# Reviewing minibinder mutations against a DUF433 domain-containing protein

An arginine in a loop stands out at the binding site of this bacterial DUF433 domain-containing protein, a site that also takes in helical alanines, aromatic side chains and glutamates. The starting binder was a helical miniprotein of 94 residues.

Target sequence: MVTTGSGSELIVRKPRVQGGEPVIRGTRVPVRSIVIATQEYDGDLARVAHAFTIDEAAVRAALAYYERHTADIDRSIWEHEQAALS

Starting binder: SNKVKKIIKKLEESDDIDDLAELLEKIKDGKDVDEDDISKVFKIVQKKARSKLPKKDFKKIYRVVQREYDMGPGKDAAKVLKNFLEMVKEKLKQ

Predicted starting complex, target first:
Amino acid sequence: MVTTGSGSELIVRKPRVQGGEPVIRGTRVPVRSIVIATQEYDGDLARVAHAFTIDEAAVRAALAYYERHTADIDRSIWEHEQAALS
Amino acid sequence: SNKVKKIIKKLEESDDIDDLAELLEKIKDGKDVDEDDISKVFKIVQKKARSKLPKKDFKKIYRVVQREYDMGPGKDAAKVLKNFLEMVKEKLKQ
Repeated sequence: MVTTGSGSELIVRKPRVQGGEPVIRGTRVPVRSIVIATQEYDGDLARVAHAFTIDEAAVRAALAYYERHTADIDRSIWEHEQAALS
Repeated sequence: SNKVKKIIKKLEESDDIDDLAELLEKIKDGKDVDEDDISKVFKIVQKKARSKLPKKDFKKIYRVVQREYDMGPGKDAAKVLKNFLEMVKEKLKQ
């Protein structure tokens, strides 16, 4: 039995998880957080995966999602930083 | 729900880190605590903590706490926020 889209299945939205933000399936880890951590670790994806206790494949899926949804994720990053750092 | 909303009001009225931490002890995550209430608690605690530290120091603590919040189930949000306040207290002692 083959399920639909492997990449899209790994990144999901659920209304009660992170306010509906795209997250890694089975976790509460939003794509937003992977993008931020990737910047903090200078692109070291293995270190990002270790920090969130997820597979590096999931990190790559989140970053691929970001490439397809850049404005959406950038807005989410900005909104969270304004709430936290203003 | 109603208990969490009463706690939110008390959080808004308090400025002391120890009082904030005590109030957070009263939050029990579960079916009665929705994401909107927890998000509001998080924002209030962030704002109170933000005022106590230089922006640079707060940013570092915030990123650690946000990562912990992302990794835990939603029902552990109060525990993450209590840890956040402890980190702020430790920084203030320096």

Every structure and outcome here was computed, with predicted interface quality standing in for measured affinity. A script chose the mutations and applied them to the best design so far, called the baseline. The binder initially met the target mainly through helix 4, with help from helix 3 and a loop.

## Design 1: M71K and K82I

Binder Met71, in helix 4, rested against target Phe52, while Lys82 in helix 5 made no lasting target contact. The predicted binding outcome, relative to the starting design, was a gain, and both mutations were carried forward.

Lys71 kept the Phe52 contact, reached target Ala51 and hydrogen-bonded to its backbone. Lysine offers a hydrocarbon stem with a polar tip, which probably suited this spot. Ile82 stayed off the target, though an indirect contribution could not be excluded.

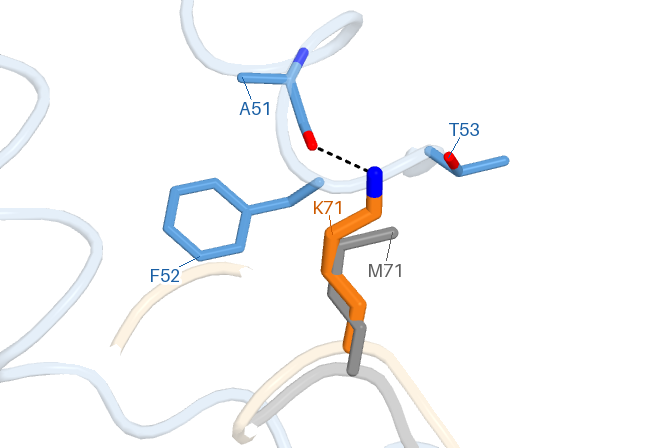
M71K beside target Ala51, Phe52 and Thr53, with the old side chain gray, the new one orange and target residues blue. Only one of the repeated predictions is pictured each time, with dashes for its possible hydrogen bonds; only those that persist from model to model count as bonds in the text.

## Design 2: E35M and R63L

Binder Glu35, in helix 3, lay against target Arg16 and formed a salt bridge with target Arg28. Arg63, in helix 4, paired with target Glu40. If tested, this design would be expected to come out far behind the baseline, and it was dropped.

No reliable bound arrangement emerged. Both replacements were uncharged, so losing the salt bridges was a plausible cause, with neither mutation individually implicated.

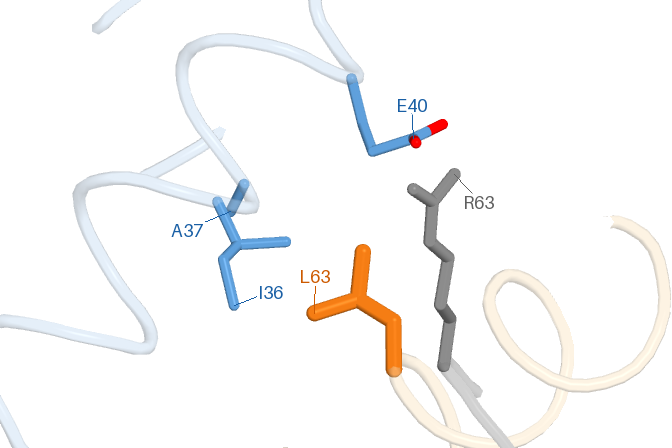
R63L with target Ile36, Ala37 and Glu40.

## Design 3: Y69F

Binder Tyr69, in helix 4, leaned on target Arg28 and hydrogen-bonded to it through both backbone and side chain. Predicted binding stayed about where it was, so the baseline kept tyrosine.

Phe69 retained only the backbone hydrogen bond. The tyrosine hydroxyl therefore appeared dispensable.

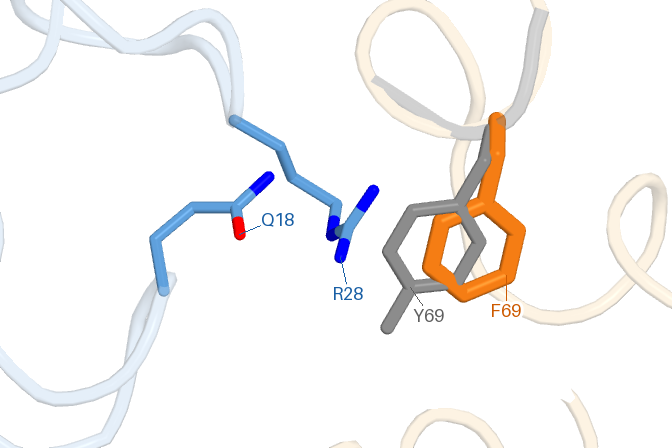
Y69F with target Gln18 and Arg28.

## Design 4: E35Q and R67T

Binder Glu35 met target Arg16 and Arg28, while Arg67, in helix 4, bridged to target Glu40 and lay against Phe52. The computed outcome was a large loss against the baseline, and neither mutation was kept.

The binder could not be placed with confidence. Glutamine preserves glutamate's shape but lacks its charge, and threonine is short and less favorable in helices. Either change could have been responsible.

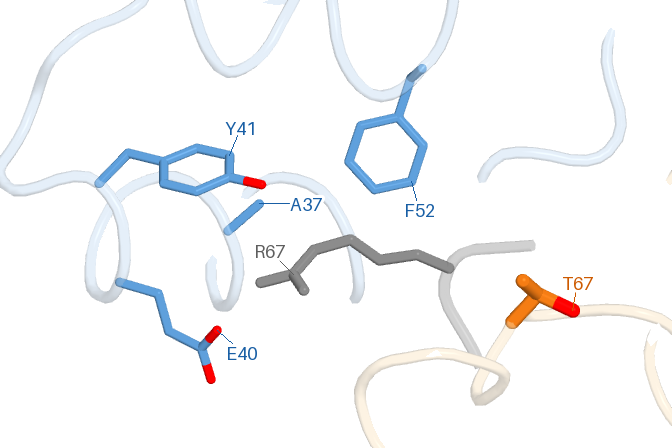
R67T, laid onto the baseline's pose, with target Ala37, Glu40, Tyr41 and Phe52.

## Design 5: E35D, K43Y, K47R and G72E

Binder Glu35 again had target Arg16 and Arg28 as partners. Lys43 and Lys47, in helix 3, had no persistent ones, and loop residue Gly72 bonded to Arg28 through its backbone. This design was predicted to come out far ahead and became the baseline.

Asp35 kept the salt bridge, touched target Val17 and hydrogen-bonded to the backbone of target Gln18. Arg47 bonded to the backbones of target Ala83 and Ser86, Tyr43 grazed Ala83, and Glu72 preserved the backbone bond. Helix 3 thus seemed better anchored at both ends of the site, although the credit belonged to the set.

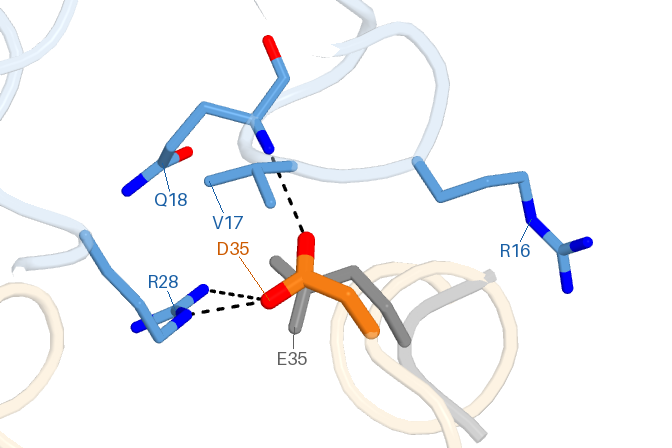
E35D with target Arg16, Val17, Gln18 and Arg28.

## Design 6: I27L, D35E, R47K and R67K

Binder Ile27, in helix 2, lay away from the target. Asp35 engaged target Val17, Gln18 and Arg28, Arg47 held the backbones of target Ala83 and Ser86, and Arg67 touched target Phe52. Modelled binding went down sharply, leaving the baseline unchanged.

Glu35 kept the salt bridge but lost the Gln18 bond, and Lys47 only brushed its former partners. Lys67 retained Phe52 and paired with target Glu40, while Leu27 made no contact. Every charge was conserved, suggesting that reach and hydrogen-bond geometry mattered too.

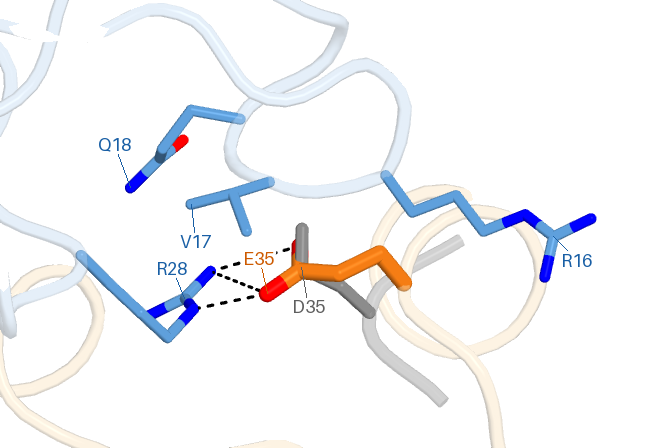
D35E with target Arg16, Val17, Gln18 and Arg28.

## Design 7: R63F, R67I and Y69F

Binder Arg63 formed a salt bridge with target Glu40, Arg67 touched target Phe52, and Tyr69 engaged target Arg28. The predicted outcome was a gain, and all three mutations entered the baseline.

Phe63 spread across target Ile36, Ala37, Glu40 and Tyr41, Ile67 settled against Ala51 and Phe52, and Phe69 kept its backbone bond. Elsewhere, binder Arg50 reached target Ala84 and Lys71 bonded to target Thr53, while binder Asp34 lost a salt bridge to target Arg16. Since Y69F alone had been neutral, covering this largely nonpolar patch through positions 63 and 67 was the likelier explanation.

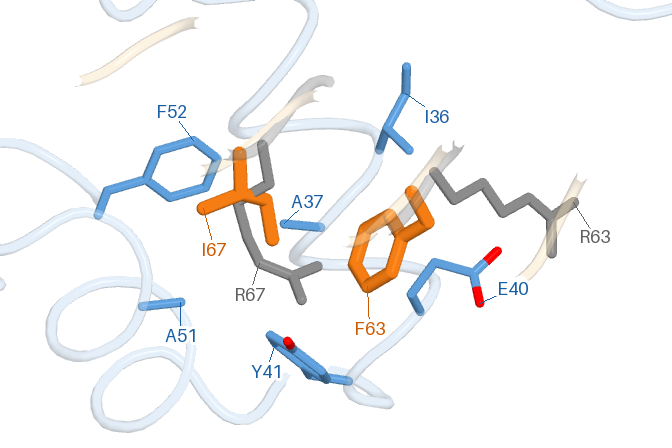
R63F and R67I with target Ile36, Ala37, Glu40, Tyr41, Ala51 and Phe52.

## Design 8: A77L

Binder Ala77, in helix 5, had no regular contact with the target. If tested, the leucine variant would be expected to fall far behind the baseline, so alanine stayed.

Leu77 did not engage the target either, leaving the result unexplained by contacts. The larger side chain may have disturbed the binder's own helix packing.

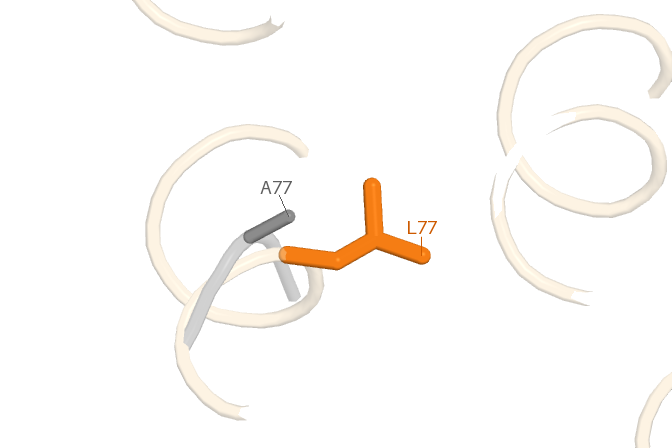
A77L, with no target residue near enough to be drawn.

## Design 9: F63H, Q66Y, I67W and F69R

Along binder helix 4, Phe63 and Ile67 covered the target's nonpolar patch, Gln66 skimmed target Arg32 and Ser33, and Phe69 bonded to Arg28 through its backbone. Predicted binding dropped steeply, and the set was discarded.

The model gave no dependable complex. Histidine made position 63 more polar, tyrosine and tryptophan added bulk, and Arg69 brought positive charge near target Arg28. Any of these might have interfered.

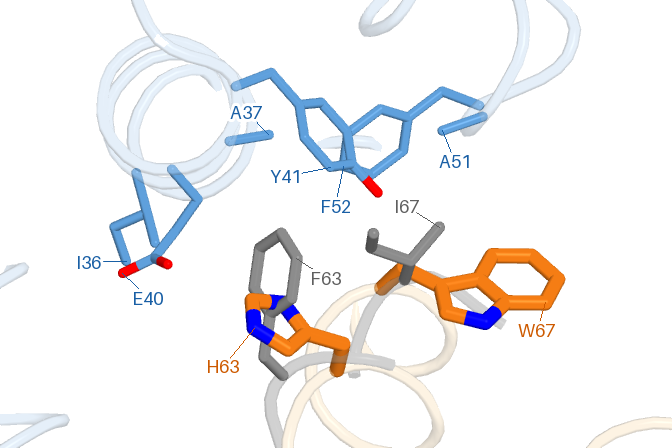
F63H and I67W, overlaid on the baseline's pose, with target Ile36, Ala37, Glu40, Tyr41, Ala51 and Phe52.

## Design 10: D35H, I67V and E68D

Binder Asp35 held target Gln18 and Arg28, Ile67 sat against target Ala51 and Phe52, and neighboring Glu68 just reached Ala51. The computed outcome was a heavy loss, and the baseline stood.

The binding pose was uncertain. Histidine removed the negative charge facing Arg28, a plausible cause, but valine and aspartate also shortened side chains and are less favorable in a helix.

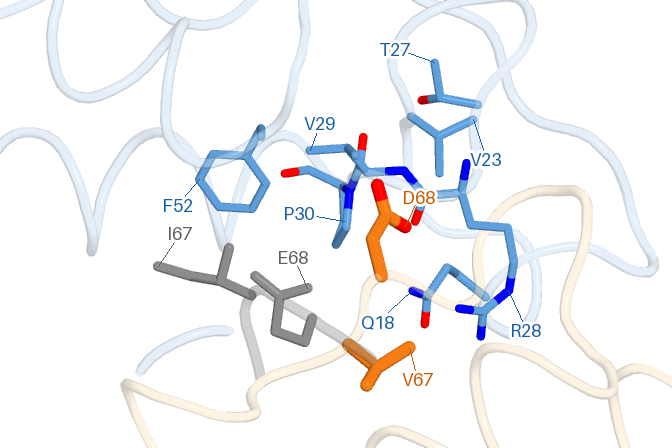
I67V and E68D, laid onto the baseline's pose, with target Gln18, Val23, Thr27, Arg28, Val29, Pro30 and Phe52.

## Design 11: F63S, I67V, D70R and E72R

Binder Phe63 and Ile67 supplied the nonpolar cover. Asp70, in helix 4, hydrogen-bonded to target Gln18 and Ser33 and touched Val29 and Pro30; its backbone, like that of Glu72, bonded to target Arg28. This design was predicted to finish far behind the baseline and was set aside.

No trustworthy pose resulted. The mutations shrank the hydrophobic surface and reversed charges beside an arginine-bearing loop, and both effects probably hurt.

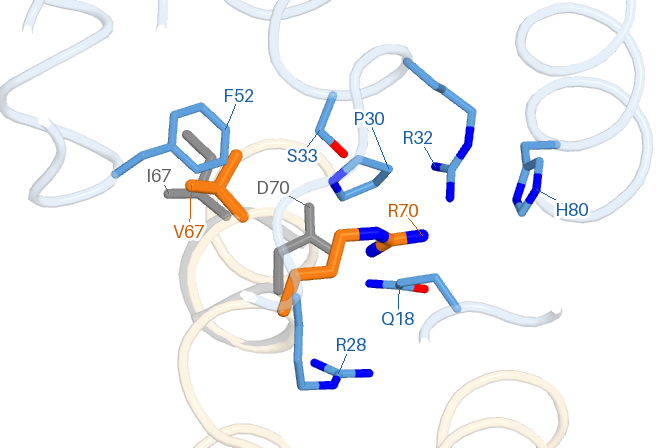
D70R and I67V, superposed on the baseline's pose, with target Gln18, Arg28, Pro30, Arg32, Ser33, Phe52 and His80.

## Design 12: D35E

Binder Asp35 bonded to the backbone of target Gln18 and paired with target Arg28. With glutamate as the only change, modelled binding went down, so aspartate remained.

Glu35 kept both interactions and added contact with target Arg16, Val17 and Arg28, so the loss did not follow from missing contacts. Perhaps the shorter, less flexible aspartate held its carboxylate in place at lower cost.

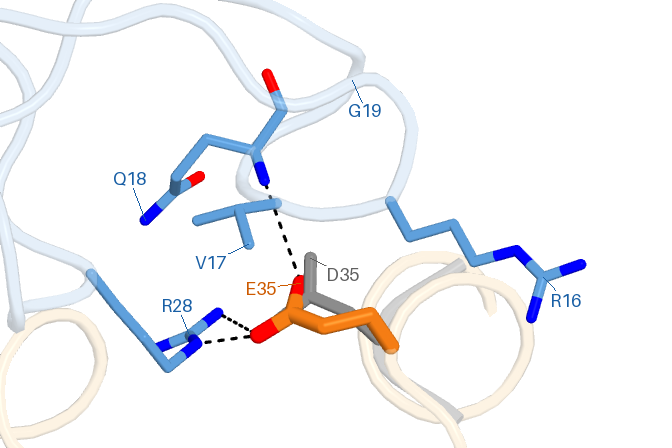
D35E with target Arg16, Val17, Gln18, Gly19 and Arg28.

## Design 13: D35G, K55M, E68Q and E72M

Binder Asp35 and the Glu72 backbone both engaged target Arg28, with Asp35 also holding Gln18. Lys55, in helix 4, touched target Leu85, and Glu68 grazed target Ala51. The predicted outcome was a large loss, and nothing was carried forward.

Gly35 and Gln68 lost touch with the target, Met72 only brushed Arg28, and Met55 kept the Leu85 contact. Binder Phe69 and Asp70 also lost their backbone bonds to Arg28, suggesting that the whole network around that arginine had loosened.

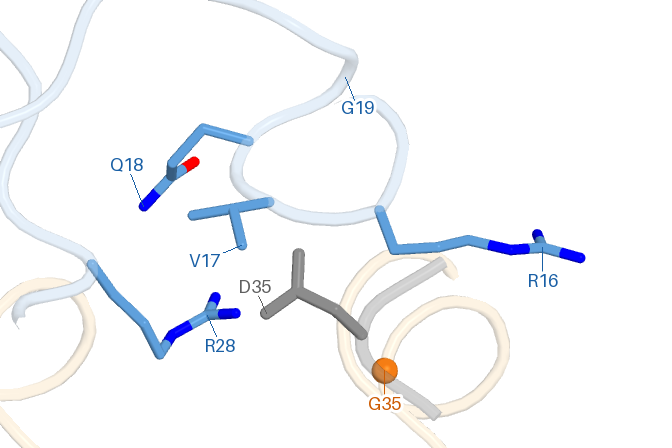
D35G with target Arg16, Val17, Gln18, Gly19 and Arg28.

## Design 14: Q46A

Binder Gln46, in helix 3, rested against target Ala84. If tested, the alanine variant would be expected to come out ahead, and it became the baseline.

Ala46 still touched Ala84. Binder Tyr43 and Arg47 closed onto that residue too, and Arg47 also settled against target Ser86. Meanwhile, binder Arg50 and Phe58 lost Ala84, and Lys55 lost target Leu85. The smaller side chain probably let the target's helix end nestle closer to helix 3.

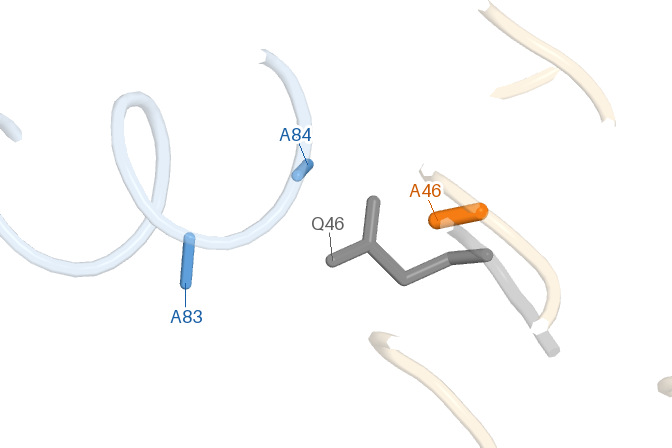
Q46A with target Ala83 and Ala84.

## Design 15: R50S, E68A, L81I and V88T

Binder Arg50, in helix 3, lay against target Leu85, and Glu68 skimmed target Ala51. Leu81 and Val88, in helix 5, were clear of the target. Predicted binding went down, and the baseline was retained.

Ser50 made only glancing contact with target Ala84 and Leu85, and the other replacements made none that lasted. Losing arginine's long stem may have uncovered Leu85, although the helix 5 changes could also have affected the fold.

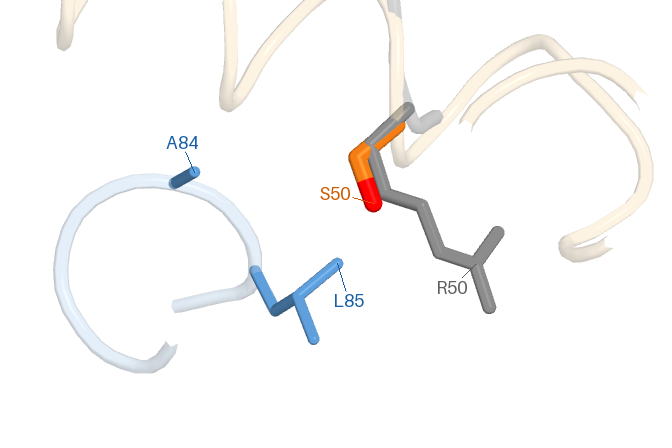
R50S with target Ala84 and Leu85.

## Design 16: S39Y, F63K and I67W

Binder Ser39, in helix 3, lightly touched target Arg28, while Phe63 and Ile67 covered the nonpolar patch. The computed outcome was a large loss, so the mutations were dropped.

Tyr39 hydrogen-bonded to target Gln18 and Arg32 and touched His80. Lys63 paired with target Glu40 but left the rest of the patch, while Trp67 spanned Ala37, Glu40, Tyr41 and Phe52. Binder Arg50 gained bonds to the backbones of target Ala84 and Leu85. However, binder Ala46, Asp70 and Lys71 lost target Ala84, Val29 and Thr53, respectively. The bulky rings may have displaced the binder from a better fit.

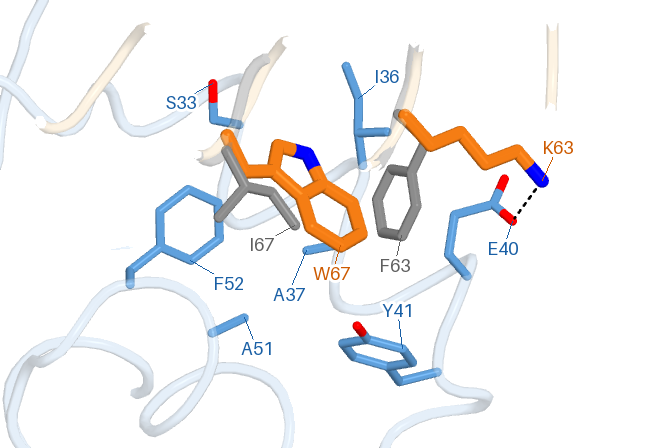
I67W and F63K with target Ser33, Ile36, Ala37, Glu40, Tyr41, Ala51 and Phe52.

## Design 17: D35E, Q66R and I67L

Binder Asp35 held target Gln18 and Arg28, Gln66 brushed target Ser33 and Ile36, and Ile67 met target Ala51 and Phe52. This design was predicted to land far behind the baseline and was not kept.

Glu35 retained the salt bridge and touched target Arg16 and Val17, but lost the Gln18 bond. Leu67 kept isoleucine's partners, and Arg66 grazed the like-charged target Arg32. Binder Arg47 gained target Leu85, while Asp70 lost target Val29 and Lys71 lost target Thr53. D35E alone had cost less on an earlier baseline, so the other mutations probably added to the penalty.

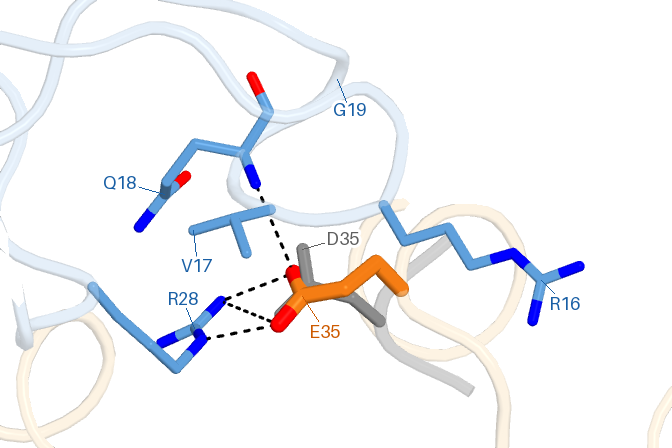
D35E with target Arg16, Val17, Gln18, Gly19 and Arg28.

## The best design and what the target favors

Design 14 was the best overall, with a confidently modelled interface and predicted binding far better than the start. It carried E35D, K43Y, Q46A, K47R, R63F, R67I, Y69F, M71K, G72E and K82I.

Its sequence: SNKVKKIIKKLEESDDIDDLAELLEKIKDGKDVDDDDISKVFYIVARKARSKLPKKDFKKIYFVVQIEFDKEPGKDAAKVLINFLEMVKEKLKQ

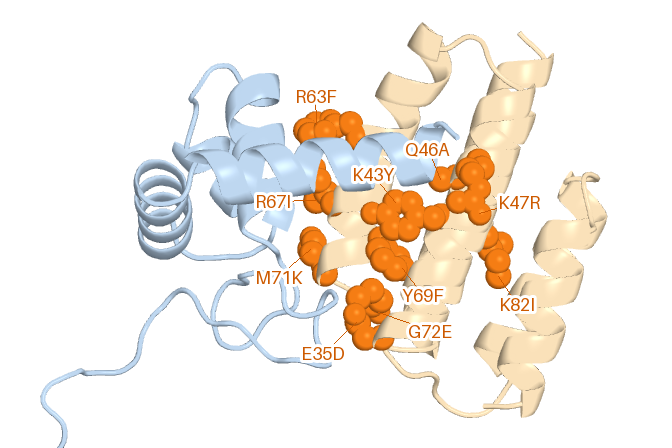
The whole final complex, with the target pale blue, the binder pale orange and side chains that differ from the start as orange spheres.

At the target loop around Arg28, the predictions favored a short acid at binder position 35, where aspartate beat glutamate directly. Binder Asp70 bonded to target Gln18 and Ser33, and position 69 accepted phenylalanine or tyrosine.

On the target patch from Ile36 to Phe52, they favored hydrophobic Phe63 and Ile67 together over the original arginines, with binder Lys71 bonding to target Ala51 and Thr53 at the edge.

At the target's C-terminal end, they favored a small Ala46 facing Ala84. Around it, binder Tyr43 engaged target His80, Arg47 held the Ala83 backbone, Tyr62 touched Ala84, Lys59 paired with Glu81, and Arg50 and Phe58 covered Leu85.

The predictions argued against removing the acid at binder position 35, adding positive charge near target Arg28, replacing Phe63 with a polar residue or putting tryptophan at 67, although those changes came only in combinations. Leucine at binder position 77 was costly by itself, despite lying outside the interface.